# Substitutions in a nanobody against a UBC core domain

A tryptophan stands out at this site on the target, a eukaryotic UBC core domain-containing protein. It sits on a β-strand near a helix bearing both hydrophobic and charged side chains.

Target: MRHWTGTIIGPPNTVHDGRIYTLKIYCDENYPNKPPQVRFETRVAMNGVSDTGVVDLQRFPLLASWNREDTMEKVLVVLRREMASPANRKLPQPQEGTIY

Starting nanobody: QVQLVESGGGPVEAGGSLRLSCAASGRDINKYALAWFRQAPGKEREFLSVLIWSSGRSSIADSVKGRFTMSRDPAKITVYLQMNGLKPEDTAVYYCAATSNLYFIMLDDLGSFDDWGQGTQVTVSS

Here is the predicted structure of the unmutated complex.
């Protein structure tokens, strides 16, 4: 299993604005035919992320329809975009920079 | 494009401290994130920390949290890596890198960073 580290910078005009989020992305032998496993290390409150930081990719339409041409970067792009969605943009957040 | 020059490396005894510097020059530094990496012999390059220049916000990798901190000096256009409690396992070439992607960064993908310094050697003796 290969391990990758990604960072999302929280989008402007949200409660996430300017915050640095570190994520681990785990790719086994089925990647990229199947999506990677993704977990936030930096605490975040958003729909589709569990109370232990695990990302449920099925909760994100563009990631739920995964295809072999999709990339780990697309995961980060989609997650960052979702931070700005109406459901998440004002959602109360844990203290900045804390980790799971 | 920014030019990056690391300094401050050298030999140090285990348990000691070093502060690495990375002087940046070039246009529009406020549009960049700066990062520290290291590469030990025979190992892949390892992410250590990232700092968003415009805000000064930073994040440090779990493997060195509590021992290493990243900071900047806006007057000198320089970022620092303060390394305390050094261990022989910290022996590596330390690199400074920059990216203008202030949205997301794949930290383990070297292509995520546009500019790299030449590196500075840190050697921790027991």
């Amino acid at each position: 299993m290969r391990h990758w580290t990604g960072t999302i910078i929280g989008p402007p005009n949200t409660v996430h604005d300017g915050r640095i989020y570190t994520l681990k992305i785990y790719c086994d032998e089925n990647y990229p035919n199947k999506p990677p496993q993704v977990r936030f290390e930096t605490r975040v409150a958003m729909n589709g992320v569990s109370d232990t930081g695990v990302v449920d990719l099925q909760r994100f339409p563009l990631l739920a329809s995964w295809n072999r041409e999709d990339t780990m970067e697309k995961v980060l792009v989609v997650l960052r975009r979702e931070m700005a969605s109406p459901a998440n943009r004002k959602l109360p957040q844990p203290q900045e920079g804390t980790i799971y | 494009q920014v030019q990056l020059v690391e300094s401050g490396g050298g030999p140090v005894e285990a348990g000691g401290s070093l502060r690495l510097s990375c002087a940046a020059s070039g246009r529009d530094i406020n549009k960049y994130a700066l990062a520290w990496f290291r590469q030990a012999p025979g190992k892949e390059r390892e992410f250590l920390s990232v700092l968003i220049w415009s805000s000064g916000r930073s994040s440090i990798a779990d493997s060195v949290k509590g021992r290493f901190t990243m900071s900047r000096d806006p007057a000198k256009i320089t970022v620092y890596l303060q390394m305390n409690g050094l261990k022989p396992e910290d022996t590596a070439v330390y690199y400074c890198a920059a990216t203008s992607n202030l949205y997301f960064i794949m930290l383990d993908d070297l292509g995520s960073f546009d500019d790299w310094g030449q590196g500075t050697q840190v050697t921790v003796s027991s």

Numbering is sequential along each chain and follows no antibody scheme. The nanobody's CDR3 loop pairs with the target strand carrying that tryptophan, Trp4, and reaches the helix, while CDR2 lies over target Ile20. All structures and outcomes here are computational predictions about the interface, not measurements. Each trial alters the best nanobody so far, called the parent.

## Trial 1: Serine in place of Asp108

Asp108 in CDR3 touches target Trp4 and Thr5, hydrogen-bonding to the latter. The predicted consequence for complex formation is a gain. Serine gives up the bond to Thr5's side chain but pairs with it backbone to backbone, which may improve strand pairing. This variant becomes the parent.

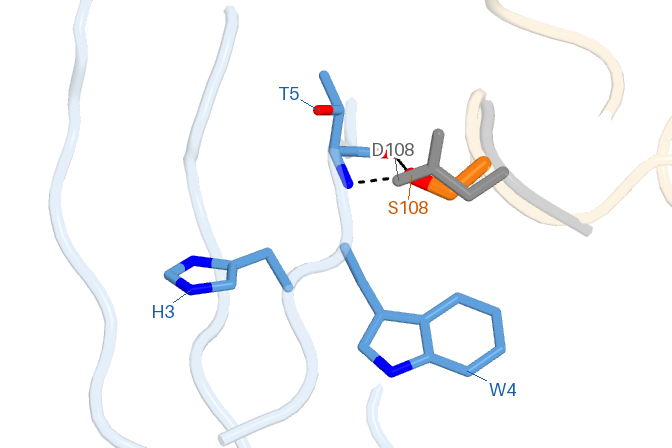
Serine (orange) in place of Asp108 (gray), with target His3, Trp4 and Thr5 (blue). In every panel, a dashed line is a polar contact in that particular model; the text counts only contacts that most of the models share.

## Trial 2: Asparagine in place of Ser108, glycine in place of Asp109

Ser108 contacts target Trp4 and Thr5, while Asp109 sits near the like-charged target Glu73. This variant's engagement likely fades. Glycine removes the charge, but asparagine, despite reaching target Met1 and His3, loses the backbone pairing with Thr5. Either substitution could be responsible.

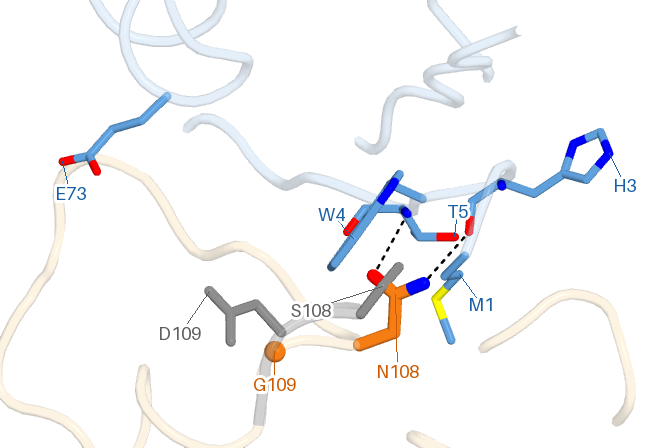
Asparagine and glycine at binder positions 108 and 109, with target Trp4, Thr5 and Glu73.

## Trial 3: Glutamate in place of Tyr103

Tyr103 in CDR3 pairs with the backbone of target Ile9 and leans on target Arg80. Relative to the parent, glutamate raises predicted affinity. It keeps both contacts and adds a salt bridge to Arg80, the probable source of the gain. The substitution is carried forward.

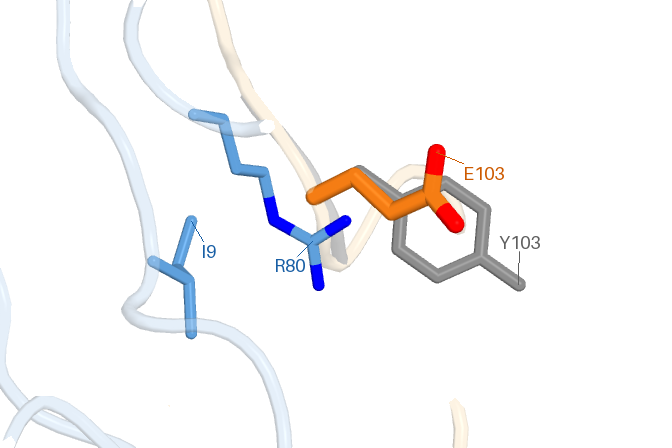
Glutamate in place of Tyr103, with target Ile9 and Arg80.

## Trial 4: Phenylalanine in place of Met106, aspartate in place of Ser108

Met106 in CDR3 nestles among target Trp4, Ile25, Met72, Glu73 and Leu76, and Ser108 pairs with target Thr5. The result is likely a poorer binder than the parent. Phenylalanine misses Trp4 and Ile25, and aspartate trades backbone pairing for a side-chain bond, so both may contribute.

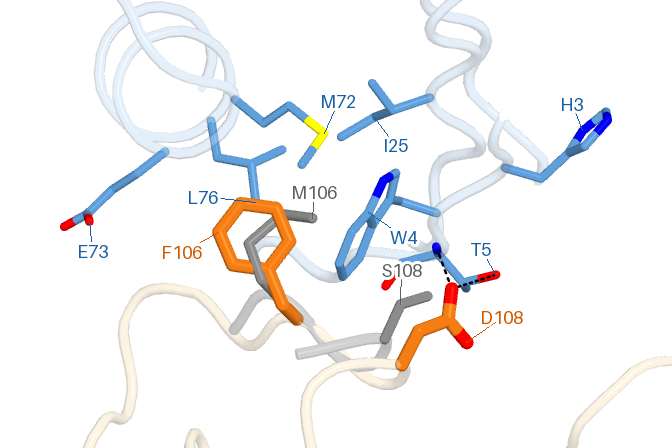
Phenylalanine and aspartate at binder positions 106 and 108, with target Trp4, Thr5 and Ile25.

## Trial 5: Phenylalanine in place of Met106

Met106, which spans the target's strands and helix, now changes alone. Binding is estimated to diminish. The ring keeps only the helix contacts, suggesting that it cannot follow flexible methionine toward target Trp4 and Ile25.

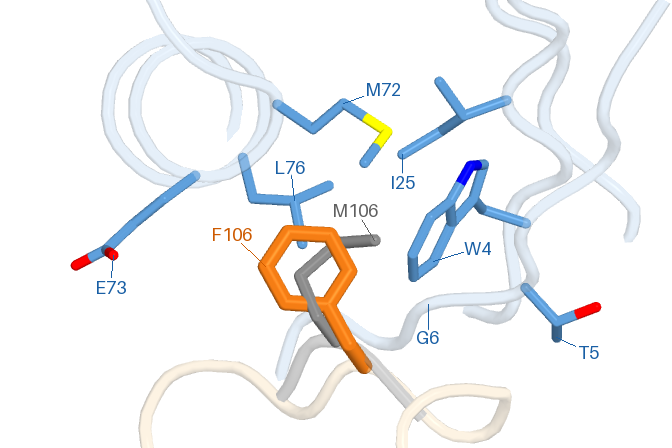
Phenylalanine in place of Met106, with target Trp4, Ile25, Met72 and Leu76.

## Trial 6: Threonine in place of Ser58

Ser58 in CDR2 only grazes target Ile20. Predicted affinity is neither gained nor lost. Threonine is equally peripheral, so its extra methyl group probably has little to do. The parent stays.

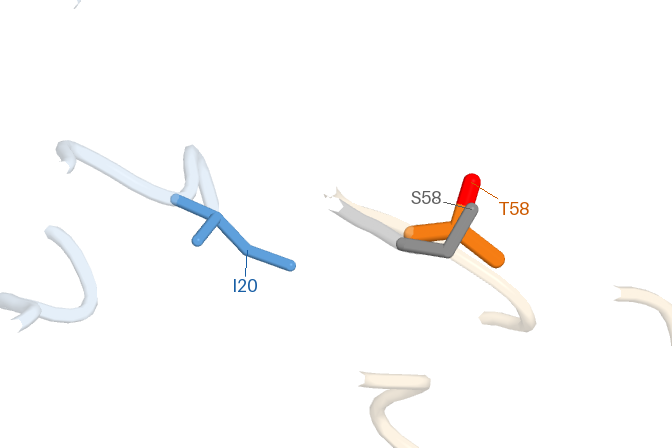
Threonine in place of Ser58, with target Ile20.

## Trial 7: Threonine in place of Ser58, phenylalanine in place of Ile105

Ser58 brushes target Ile20, while Ile105 in CDR3 pairs with target Thr7 and, in this parent, touches target Ile9. The computed effect on complex formation is a loss. Phenylalanine keeps those contacts and also rests against Thr7, but binder Met106 loses contact with target Glu73. The ring may disturb the loop's fit.

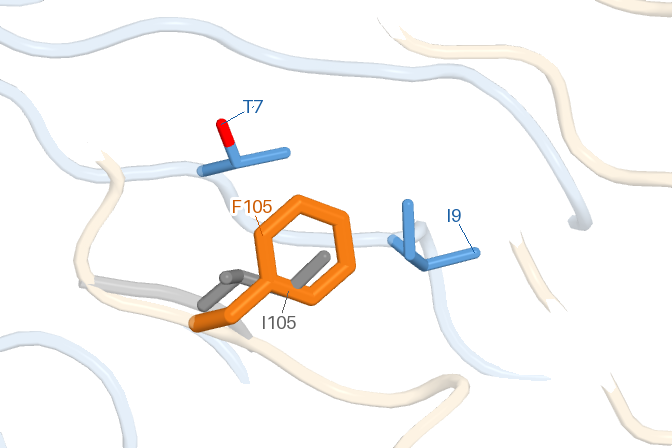
Phenylalanine in place of Ile105, with target Thr7 and Ile9.

## Trial 8: Isoleucine in place of Leu102, asparagine in place of Asp109

In CDR3, Leu102 skims target Ile9 and Asp109 lies near target Glu73. Engagement likely weakens. Isoleucine remains marginal, asparagine finds no lasting partner, and binder Ile105 slips off Ile9. Removing the like charge brings no net benefit in this pair, and the cause of the loss is unclear.

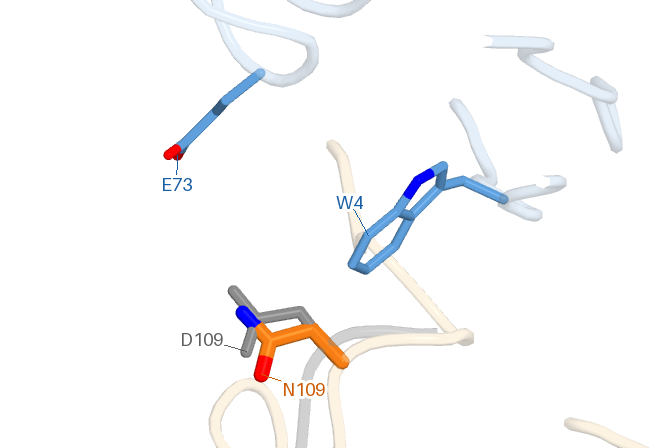
Asparagine in place of Asp109, with target Trp4 and Glu73.

## Trial 9: Phenylalanine in place of Ile105

Ile105, which contacts target Thr7 and Ile9, now changes alone. Against the parent, phenylalanine lowers predicted affinity, so it could account for Trial 7. It keeps the backbone bond and adds packing against Thr7, so the contacts do not explain the loss.

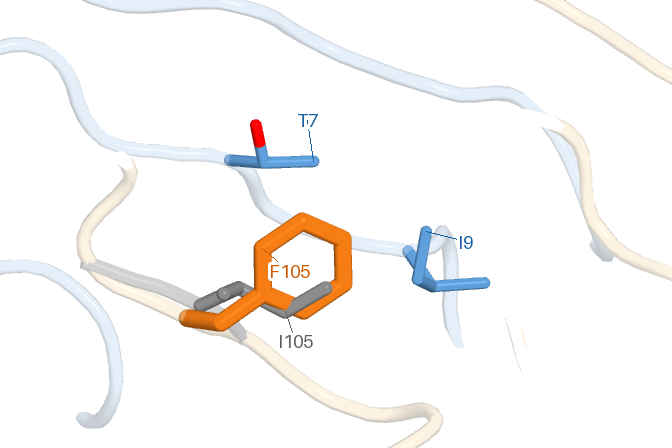
Phenylalanine in place of Ile105, with target Thr7 and Ile9.

## Trial 10: Aspartate in place of Ser100

Ser100 in CDR3 has no persistent contact with the target. The variant is likely on par with the parent. Aspartate makes none either, so its charge is presumably too remote to matter. It is not kept.

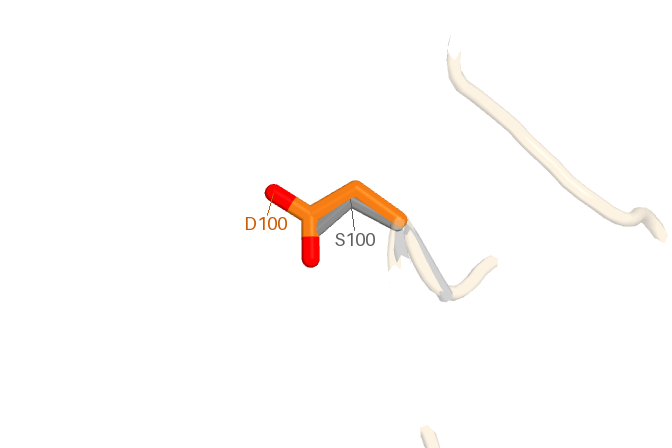
Aspartate in place of Ser100, with no target residue close enough to show.

## Trial 11: Glycine in place of Ser59, tyrosine in place of Met106

Ser59 in CDR2 touches target Ile20 and hydrogen-bonds to target Thr22, while Met106 fills the pocket beside target Trp4. Estimated binding falls sharply. Glycine makes only glancing contacts, and tyrosine has just a backbone bond to target Thr7. The salt bridge to target Arg80 and other CDR2 contacts also go, suggesting that both loops are unsettled.

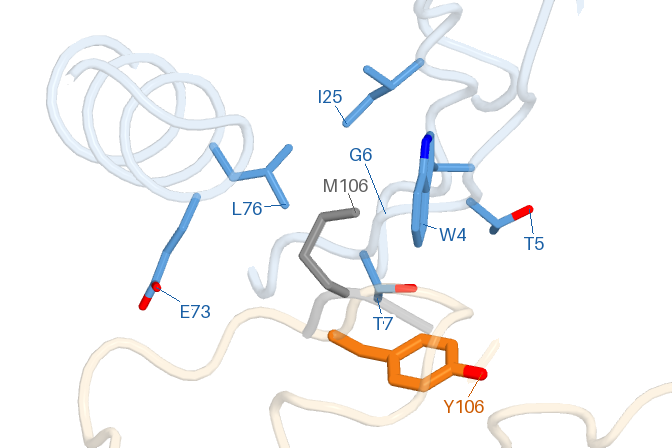
Tyrosine in place of Met106, with target Trp4, Thr7, Ile25 and Leu76.

## Trial 12: Tryptophan in place of Glu103, serine in place of Ile105

Glu103 contacts target Ile9 and Arg80, and Ile105 contacts target Thr7 and Ile9. As a result of these substitutions, much predicted affinity is lost. The nanobody shifts: tryptophan takes over the helix patch held by binder Phe104, and serine moves to target Trp4. Binder Leu102 and Phe104 inherit the backbone bonds, suggesting that CDR3 slips by one residue into a less favorable register.

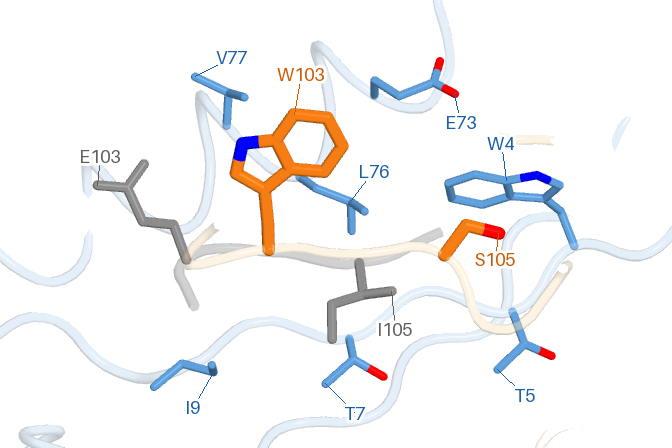
Tryptophan and serine at binder positions 103 and 105, with target Trp4, Glu73, Leu76 and Val77.

## Trial 13: Glutamate in place of Ile52

Ile52 in CDR2 lies against target Ile9 and Ile20. The predicted consequence for complex formation is a large loss. The variant cannot be placed reliably on the target, so its contacts are unknown. Burying a charge against two isoleucines is a plausible cause.

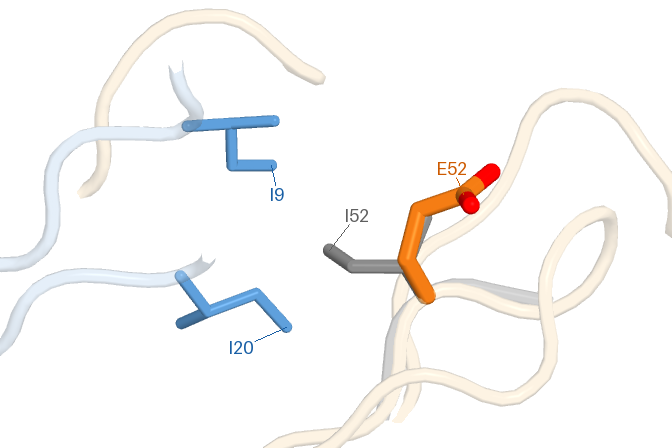
Glutamate in place of Ile52, with target Ile9 and Ile20.

## Trial 14: Lysine in place of Arg57, glycine in place of Ser59

Arg57 in CDR2 hydrogen-bonds to the backbone of target Asp17 and Gly18 and forms a salt bridge with target Glu96. Ser59 contacts target Ile20 and Thr22. Engagement likely fades greatly. Lysine keeps only the salt bridge, perhaps because it lacks arginine's broad array of hydrogen-bond donors, and glycine loses Thr22. Their shares of the loss cannot be separated.

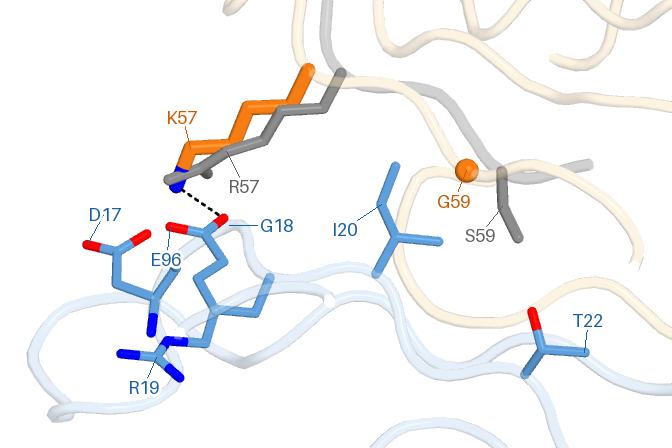
Lysine and glycine at binder positions 57 and 59, with target Asp17, Gly18, Thr22 and Glu96.

## Trial 15: Valine in place of Ala33, aspartate in place of Ser108

Ala33 in CDR1 has no stable target contact, and Ser108 pairs with target Thr5. Together the substitutions raise predicted affinity over the parent. Valine just reaches target Ile9, aspartate recovers its original Thr5 contacts, and binder Ile105 leaves Ile9. Since serine outperforms aspartate in Trial 1, valine may be helping, but it is never tested alone. Both are carried forward.

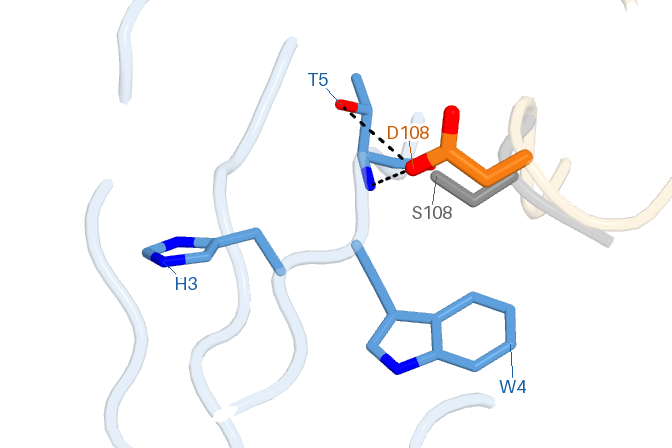
Aspartate in place of Ser108, with target His3, Trp4 and Thr5.

## Trial 16: Glycine in place of Leu107

Leu107 in CDR3 covers target Thr5 and Thr7 and pairs with Thr5's backbone. Glycine likely makes a poorer binder than the parent. Only the backbone bond survives, so lost packing, and perhaps added flexibility, probably explain the drop.

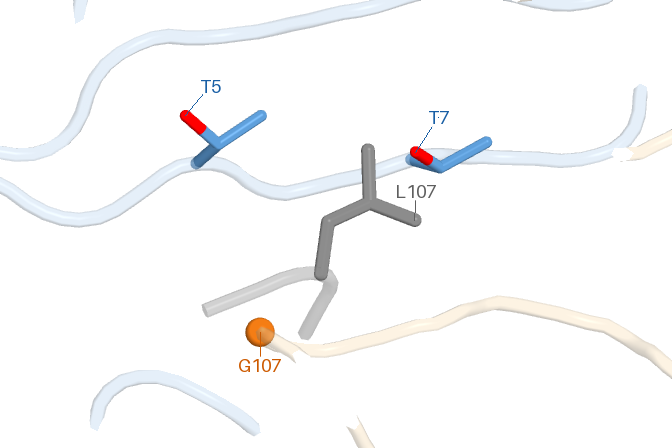
Glycine in place of Leu107, with target Thr5 and Thr7.

## Trial 17: Leucine in place of Glu103

Glu103 pairs with target Ile9 and forms the salt bridge to target Arg80. Leucine is estimated to diminish binding. Like the original tyrosine, it touches both residues without the salt bridge, which again points to the value of charge here.

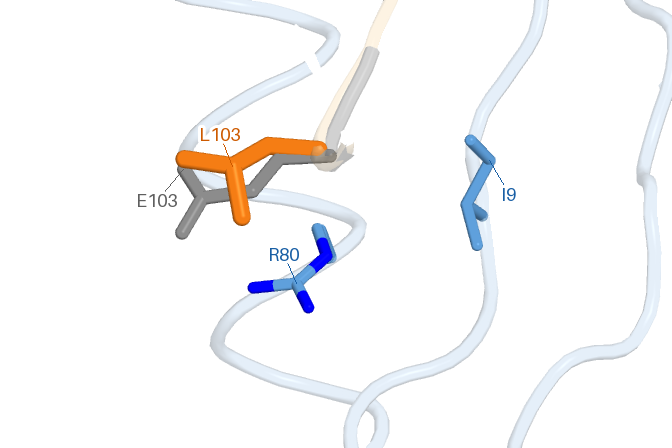
Leucine in place of Glu103, with target Ile9 and Arg80.

## Trial 18: Phenylalanine in place of Met106

In the current parent, Met106 still reaches target Trp4, Ile25 and the helix. With phenylalanine, predicted affinity declines. The ring again misses Trp4 and Ile25, suggesting a shape mismatch that persists across parents.

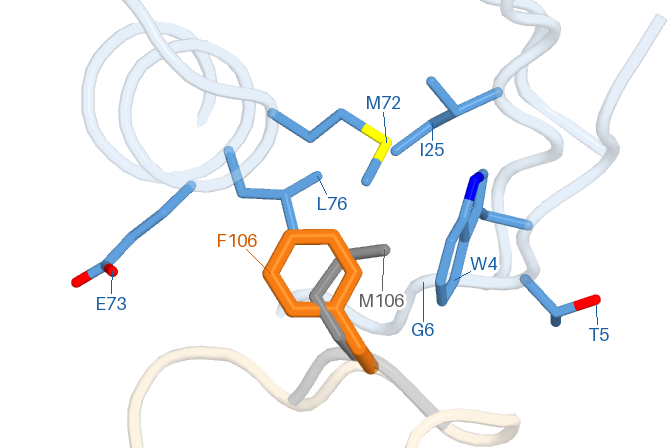
Phenylalanine in place of Met106, with target Trp4, Ile25, Met72 and Leu76.

## The resulting design

The best design comes from Trial 15 and is predicted to bind far better than the starting nanobody. It has valine in place of Ala33 and glutamate in place of Tyr103, with position 108 back to aspartate.

Final nanobody: QVQLVESGGGPVEAGGSLRLSCAASGRDINKYVLAWFRQAPGKEREFLSVLIWSSGRSSIADSVKGRFTMSRDPAKITVYLQMNGLKPEDTAVYYCAATSNLEFIMLDDLGSFDDWGQGTQVTVSS

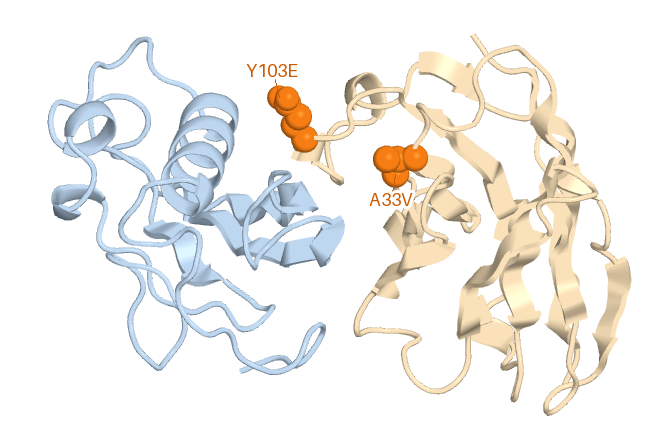
The final complex, with the target pale blue, the binder pale orange and its altered Val33 and Glu103 side chains as orange spheres.

## What this target wants

The predictions favor a CDR3 whose positions 103, 105 and 107 pair backbone to backbone with target Ile9, Thr7 and Thr5. Along this binder strand they favor glutamate at 103 facing target Arg80, isoleucine over phenylalanine at 105, flexible methionine at 106 reaching target Trp4 and Ile25, and leucine at 107 covering the threonines. Binder Phe104, never varied, rests on the helix. Serine and aspartate at 108 each appear in an improved design, the latter alongside Val33.

In CDR2, the predictions favor hydrophobic Ile52 against the target's isoleucines, and keeping Arg57 and Ser59, although those two are tested only in combinations. They argue against an acid at 52, aromatic rings at 105 or 106, glycine at 107 and giving up the negative charge at 103.